# Tuning a nanobody against a helical face of RelE

The surface this nanobody covers is mostly helix, bordered by a short strand, and mixes hydrophobic side chains with acidic and polar ones. It belongs to the translation repressor RelE from Candidatus Termititenax persephonae. All structures and binding outcomes here are computed predictions, and none comes from an assay.

Target: MPKSKPDTELLVQAQEDIRKIVNYLSEQSTLAADNFIQKVWHALDQLALFPESAPVSKNVRLSGEKYRTLVLVYNYLLFYKIHKQTVIVYRILNGKRNYGEFV

Starting nanobody: QVQLVESGGGVVQTGDSLMLSCTVSGHISSGYPVGWFRQTPRKQREFVAAISPAGSFTIYGNSVKGRFTVSRDNAKNMVYLRMNSLKPEDTAVYFCAVLRLVSISEPTEEDAEYWGQGTQVTVSS

The predicted pose of the binder on its target:
């Protein structure tokens, strides 16, 4: 039985973050929700080719833990790490909140 | 308006390879992820494979992983499903669809929109 790991993984919490954001945006504009989804897919495309393309987090603790931050849209940030050539997406959070407590 | 048209289905033997094509048209065709699903009678559509808008990120259902490869050529507005080592269990109507993903892993038919009409693949013993 072959098992394979994807080159990119989204943790359960990151998937839930996406759902909550899409629900929030959809209440105001289906176009905004659609654009956010497209930006997430584009980010995954970017990271599949260039995993180190986003900077290490500016937050001192997250930087020490090697989190990288990719800017999405509507002030949302994607937080990820690279482990053995796999990109692991941990969270997607609004950059205007104190996200260090939630990563 | 987005339209998807599948082609390349047919009757093949166990162990054969087959390539399906999906023509994606509309003003936003290259900006969306595309998924392949398949359906046998009296079952919900089963997820087969998905590909990101630029083609760099792919997802496969467990039953086809290692045997099927999804790819795309955005200059031609085409998405392809290369099916190798075909088995009778792969017999189904195959559909392509645009994904409006809420979840990026384990897509289901509820994550998809703008379905094609389907193309039949039959794998003989």
């Amino acid at each position: 039985m072959p098992k394979s790991k994807p080159d990119t993984e989204l943790l359960v919490q990151a998937q839930e973050d996406i759902r909550k954001i899409v629900n929030y945006l959809s209440e105001q504009s289906t176009l905004a929700a659609d654009n956010f989804i497209q930006k997430v897919w584009h980010a995954l495309d970017q990271l599949a080719l260039f995993p180190e393309s986003a900077p290490v987090s500016k937050n001192v603790r997250l930087s020490g833990e090697k989190y990288r931050t990719l800017v999405l849209v509507y002030n949302y940030l994607l937080f990820y790490k690279i482990h053995k050539q796999t990109v692991i997406v941990y969270r997607i959070l609004n950059g205007k909140r104190n996200y260090g407590e939630f990563v | 308006q987005v339209q998807l048209v599948e082609s390349g289905g047919g009757v093949v033997q166990t162990g054969d390879s087959l390539m399906l094509s999906c023509t994606v048209s509309g003003h936003i065709s290259s900006g969306y992820p595309v998924g392949w699903f398949r359906q046998t009678p009296r079952k919900q559509r089963e997820f087969v494979a998905a590909i990101s808008p630029a083609g760099s990120f792919t997802i496969y259902g467990n039953s086809v992983k290692g045997r099927f490869t999804v790819s795309r050529d955005n200059a031609k507005n085409m998405v392809y499903l290369r099916m190798n080592s075909l088995k009778p269990e792969d017999t189904a109507v195959y559909f392509c669809a645009v994904l409006r993903l809420v979840s990026i892993s384990e897509p289901t038919e509820e994550d998809a929109e703008y379905w094609g009409q389907g193309t039949q693949v039959t794998v003989s013993s």

Numbering is sequential along each chain, with no antibody scheme. Substitutions are always in the binder, and each mutant is compared with the parent sequence, meaning the best design so far.

## 1. S52N

Ser52 in CDR2 lies against target Trp41 and hydrogen-bonds to target Asp45. S52N yields a binder predicted to grip far less firmly than the parent sequence. No reliable pose emerges, so it is only an inference that the larger amide cannot fit where the hydroxyl does.

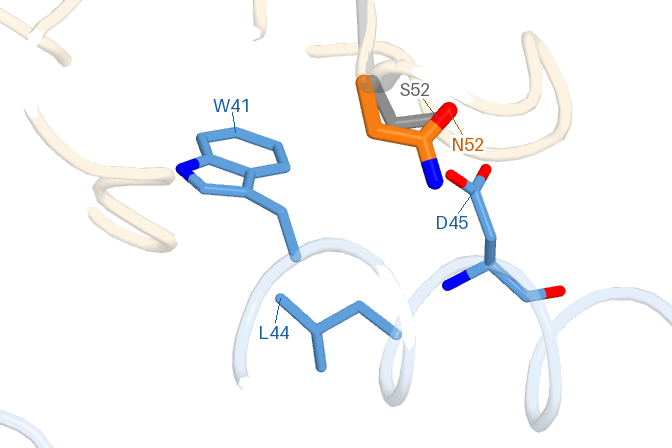
S52N laid onto the parent's pose, with the old side chain gray, the new one orange, and target Trp41, Leu44 and Asp45 blue. Dashes in these pictures mark polar contacts in a single prediction; a bond that most other predictions lack is treated as absent in the text.

## 2. I104W

Ile104 in CDR3 rests on target Leu10. I104W greatly weakens predicted binding. The mutant cannot be placed with confidence, perhaps because an indole is too bulky for this spot.

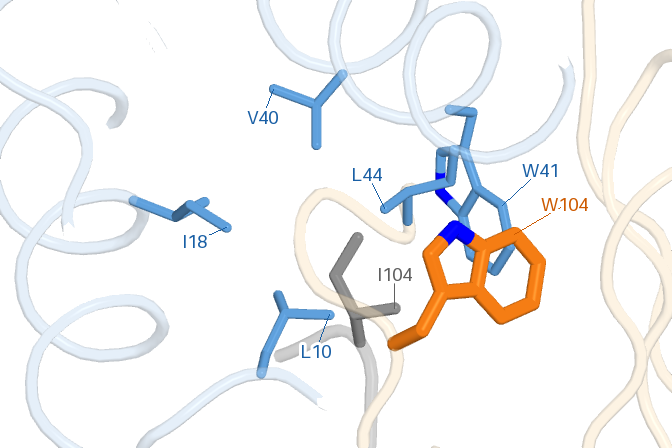
I104W laid onto the parent's pose, near target Leu10, Trp41 and Leu44.

## 3. Y32L and G55Y

Tyr32 in CDR1 touches and hydrogen-bonds to target Gln38, while Gly55 in CDR2 grazes target Asp45. Under this pair, computed affinity drops sharply. The pose is uncertain, and either a lost hydrogen bond or crowding in CDR2 could be responsible.

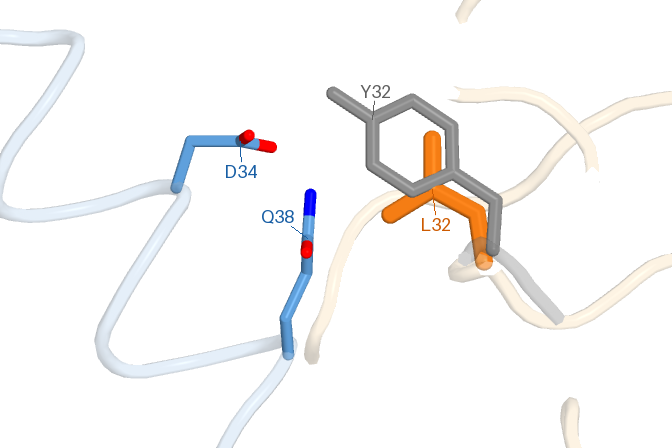
Y32L laid onto the parent's pose, beside target Asp34 and Gln38.

## 4. S56T and F57I

In CDR2, Ser56 touches target Asp45 and Leu49, bonding to the former through backbone, and Phe57 covers target Thr8, Trp41 and Leu44. The pair's predicted effect is to strengthen binding, and both substitutions carry forward.

Thr56 hydrogen-bonds to target Asp45 and still meets Leu49, while Ile57 settles on target Leu44. Binder Tyr32 and Ile104 gain target Ile37 and Thr8, respectively. A smaller residue at 57 may let the loops seat better, but neither substitution is tested alone.

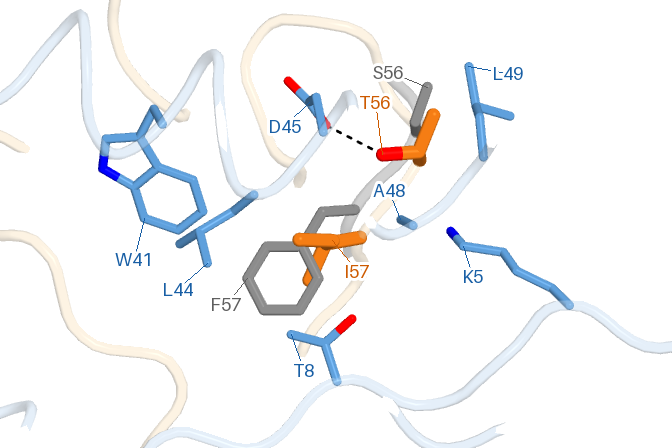
S56T and F57I, with target Trp41, Leu44, Asp45 and Leu49.

## 5. I104L

Binder Ile104 now touches target Thr8 and Leu10. With I104L applied, binding is expected to be enhanced, and this becomes the parent sequence.

Leu104 spans target Thr8, Glu9, Leu10 and Trp41, and binder Leu101 gains a backbone hydrogen bond to that tryptophan. Leucine branches farther from the backbone, which probably helps it fit between strand and helix without tryptophan's bulk.

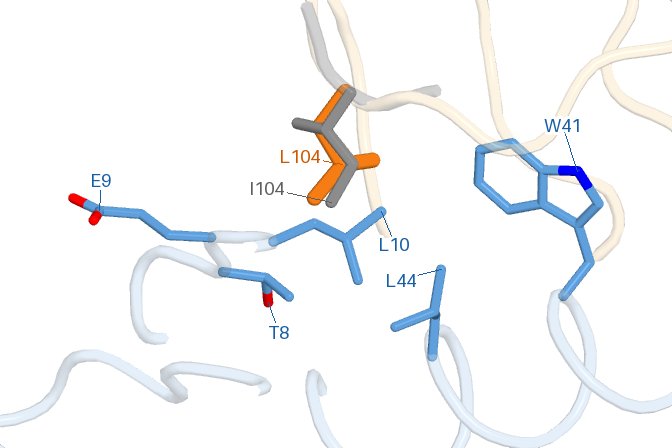
I104L, with target Thr8, Glu9, Leu10 and Trp41.

## 6. P53V

Pro53 in CDR2 sits against target Trp41. P53V gives a binder with a much looser modelled grip.

Val53 keeps that contact and adds a backbone bond to target Asp45, but the pose shifts. Binder Leu101 gains packing yet loses its bond to target Trp41, while binder Tyr32 and Val102 lose packing against target Gln38 and Ile18. Proline's ring plausibly holds the loop in shape.

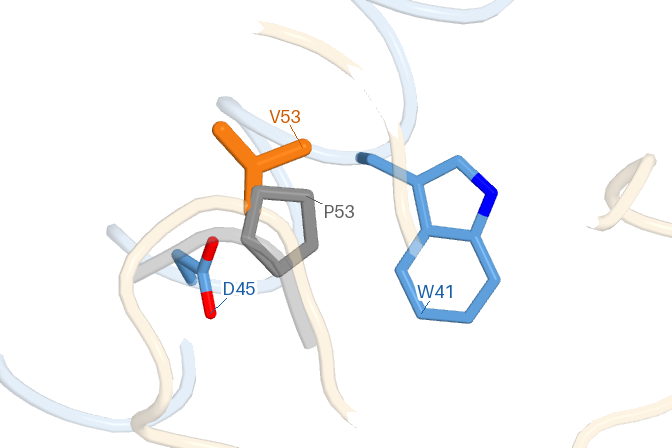
P53V, with target Trp41 and Asp45.

## 7. G31L and V102F

Gly31 in CDR1 skims target Gln38 and Trp41, and Val102 in CDR3 nestles among target Ile18, Ile37 and Val40. Together the substitutions weaken predicted binding.

Leu31 hardly engages, Phe102 meets target Ile18 and Val22, and binder Tyr32 loses target Ile37. The ring may be too large for valine's niche, though G31L could share the blame.

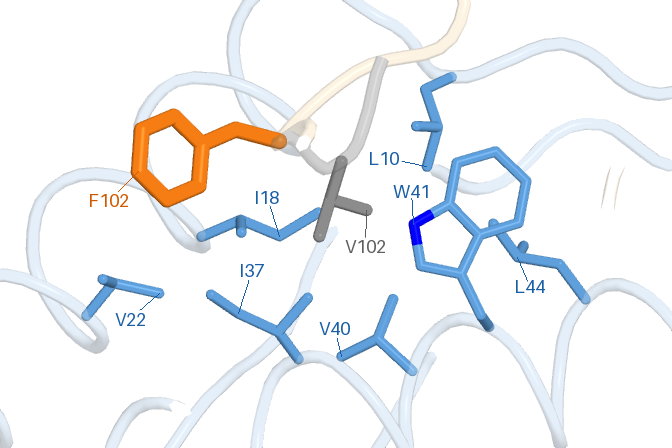
V102F, with target Ile18, Val22, Ile37 and Val40.

## 8. I28Y

Ile28 in CDR1 only brushes target Asp34. Under I28Y, predicted affinity holds about steady, so the parent sequence stays. Tyr28 finds no lasting contact, suggesting a peripheral position.

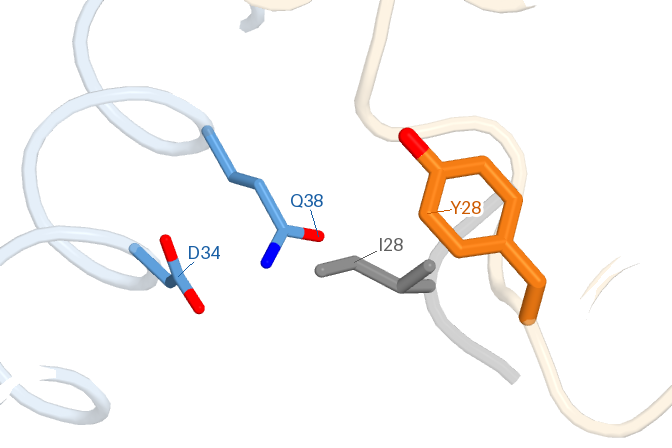
I28Y, with target Asp34 and Gln38.

## 9. T56Q

In the parent sequence, Thr56 touches target Lys5 and Leu49 and bonds to target Asp45 through both side chain and backbone. What T56Q does to modelled binding is strengthen it, and it is kept.

Gln56 retains the backbone bond, hydrogen-bonds to target Lys5 and lies along target Asp45, Ala48 and Leu49. Its length likely lets it cover the helix while the amide reaches the lysine. Elsewhere, binder Leu101 and Ser103 gain packing against target Trp41 and Gln15, while binder Val102 loses target Val40.

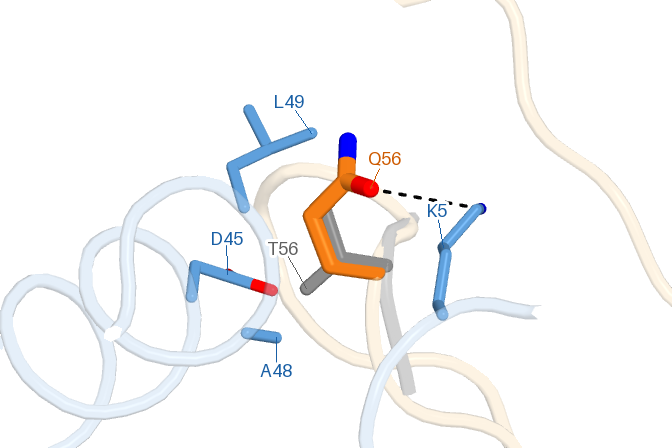
T56Q, with target Lys5, Asp45, Ala48 and Leu49.

## 10. Q56T and I57Y

Binder Gln56 makes the contacts just described, and Ile57 touches target Thr8 and Leu44. With both replaced, binding is expected to be greatly reduced.

Thr56 lacks the bond to target Lys5. Tyr57 adds target Leu10 and Trp41, but CDR3 loses its salt bridge to target Asp34 and its backbone bond to Trp41. Undoing T56Q probably explains part of the loss, and the ring may also displace CDR3.

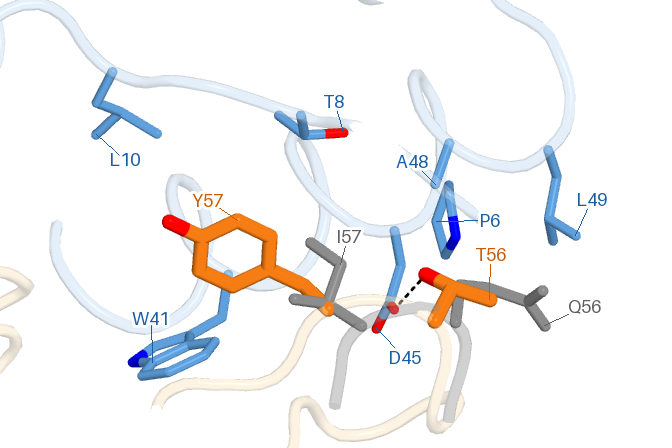
Q56T and I57Y, with target Thr8, Leu10, Trp41 and Asp45.

## 11. E113A

Glu113 in CDR3 has no stable partner on the target. E113A yields a binder predicted to hold about as firmly, and is not adopted. Ala113 makes no lasting contact either, and binder Ser103 slips off target Gln15 at little apparent cost.

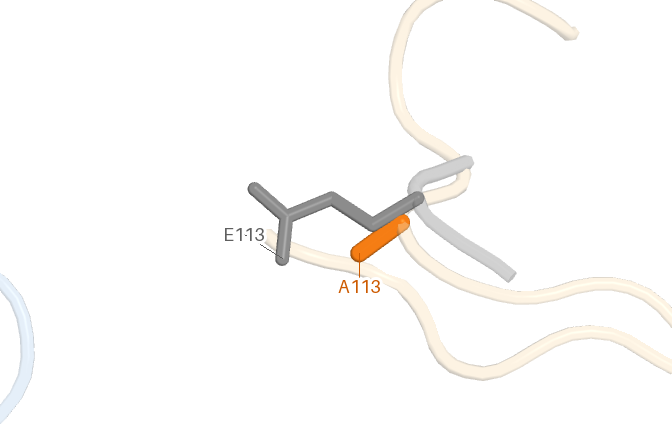
E113A, with no target residue near enough to draw.

## 12. P53I

Binder Pro53, resting on target Trp41, now becomes isoleucine. This severely weakens computed binding.

Ile53 touches target Trp41 and His42, but packing is redistributed: binder Tyr32 and Val102 gain contacts, while Ile57, Arg100 and Leu101 lose some. As with valine, a branched hydrophobe seems unable to replace proline's backbone constraint.

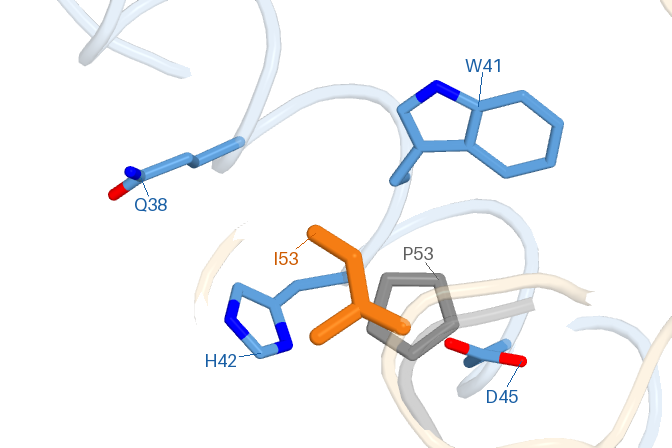
P53I, with target Trp41 and His42.

## 13. L101V and E106D

In CDR3, Leu101 meets target Trp41 through packing and a backbone bond, while Glu106 has no steady partner. Under the pair, modelled affinity is essentially unchanged, and neither is kept.

Val101 preserves only the bond, and Asp106 stays unengaged. Binder Val102 picks up target Val40 and Trp41, which may compensate.

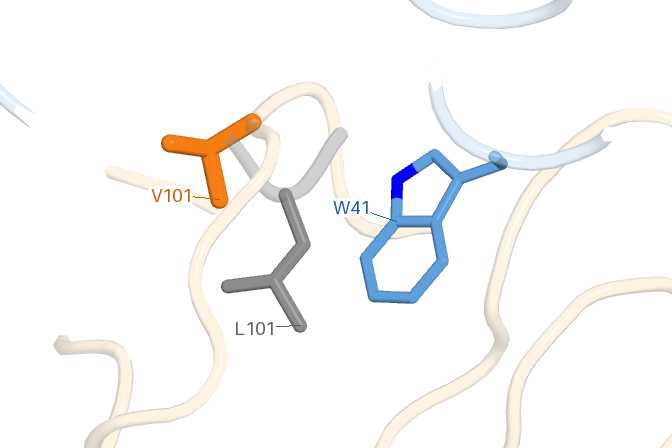
L101V, with target Trp41.

## 14. R100K

Arg100 in CDR3 forms a salt bridge with target Asp34 and leans on target Ile37. The predicted effect of R100K is to leave binding much as it is, so arginine stays. Lys100 reproduces both contacts, as suits another long, positive side chain.

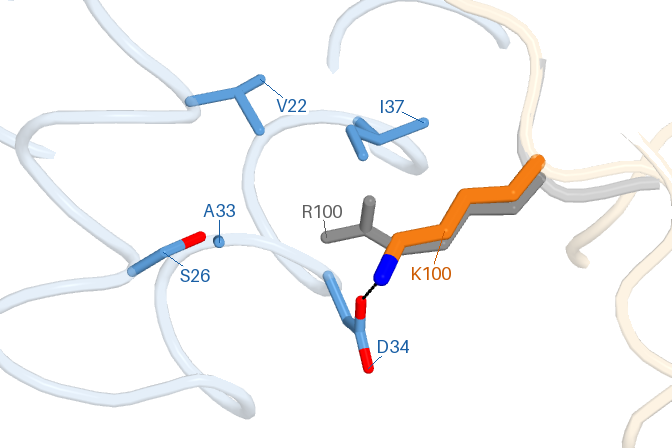
R100K, with target Asp34 and Ile37.

## 15. L101V and E113A

This mutant changes binder Leu101, which contacts target Trp41, and the unengaged binder Glu113. Binding is expected to be maintained, and the parent sequence stands. Val101 again keeps the backbone bond, and Ala113 has no steady contact, suggesting that leucine's extra packing is dispensable.

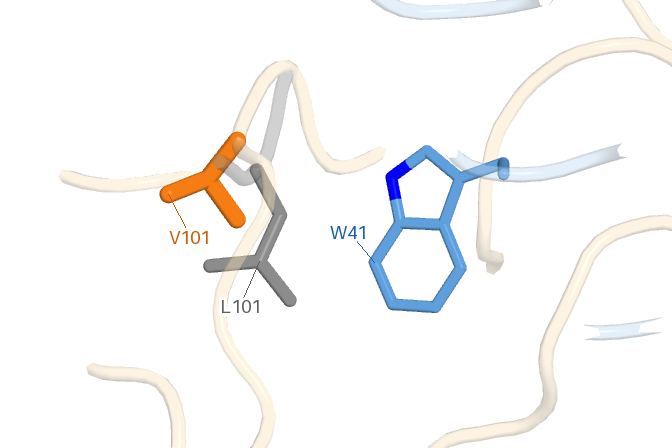
L101V in this double mutant, beside target Trp41.

## 16. A54R

Ala54 in CDR2 touches target Asp45 and makes a backbone bond to it. A54R yields a binder with about the same computed grip, and is not retained. Arg54 makes the same contacts without forming a salt bridge, so its charge apparently adds little.

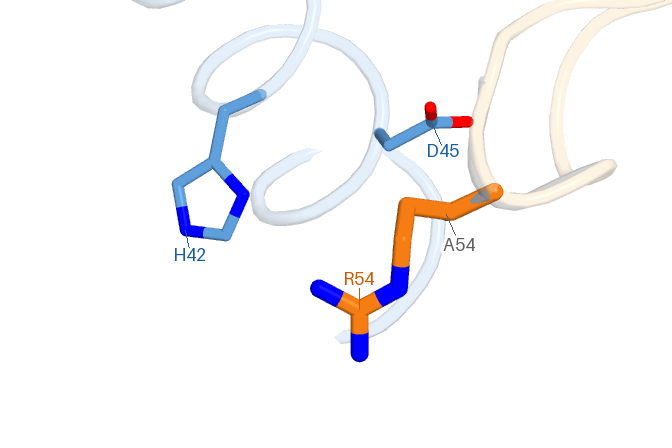
A54R, with target His42 and Asp45.

## 17. R100P and E106D

Binder Arg100 engages target Asp34 and Ile37, while binder Glu106 has no lasting contact. The pair has no appreciable effect on predicted binding and is not carried forward.

Pro100 loses the salt bridge, keeps target Ile37 and takes over the backbone bond to target Trp41 from binder Leu101. Asp106 remains unengaged. The salt bridge therefore looks replaceable.

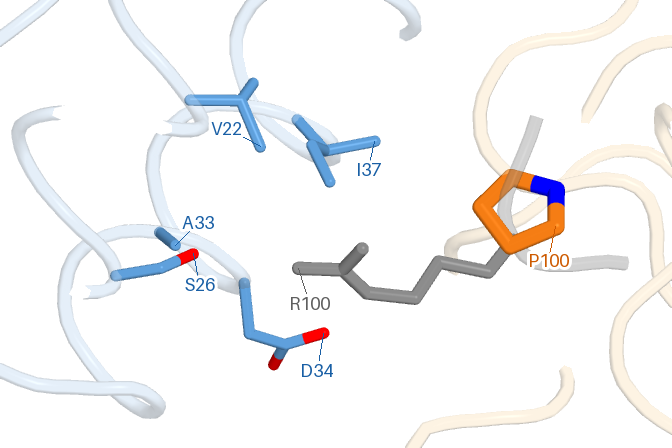
R100P, with target Asp34 and Ile37.

## What this target wants

The best design is mutant 9, carrying S56Q, F57I and I104L. It is predicted to bind far better than the start, with a confidently modelled interface.

Final sequence: QVQLVESGGGVVQTGDSLMLSCTVSGHISSGYPVGWFRQTPRKQREFVAAISPAGQITIYGNSVKGRFTVSRDNAKNMVYLRMNSLKPEDTAVYFCAVLRLVSLSEPTEEDAEYWGQGTQVTVSS

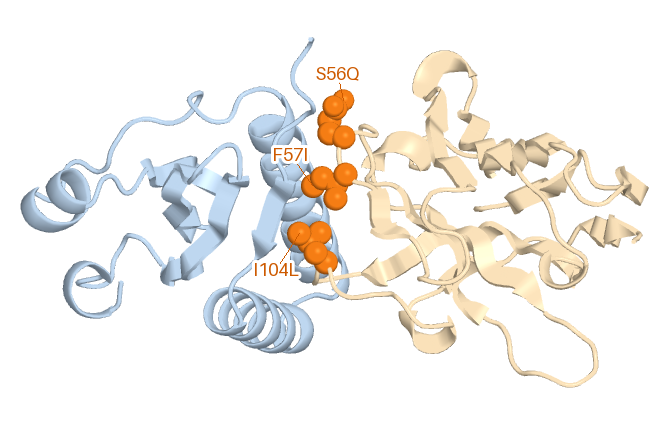
The final complex, with the target pale blue, the binder pale orange and the side chains changed from the start as orange spheres.

The predictions favor a binder that surrounds target Trp41 and hydrogen-bonds to target Asp45. In CDR2, that means a small hydroxyl at Ser52, a rigid Pro53, a long polar Gln56 reaching target Lys5, and probably an aliphatic residue at 57. In CDR3, they favor medium-sized hydrophobes, with Leu104 between the target's strand and Trp41, and Val102 against target Ile18 and Ile37. CDR1 contributes Pro33 on target Trp41 and Tyr32 on target Gln38.

Binder positions 28, 54, 100, 101, 106 and 113 tolerate the substitutions tried, without predicted gain. The predictions argue against asparagine at 52, branched replacements for Pro53 and tryptophan at 104. Aromatics at 55, 57 and 102 and the loss of Tyr32 also look unfavorable, though that evidence comes only from paired substitutions.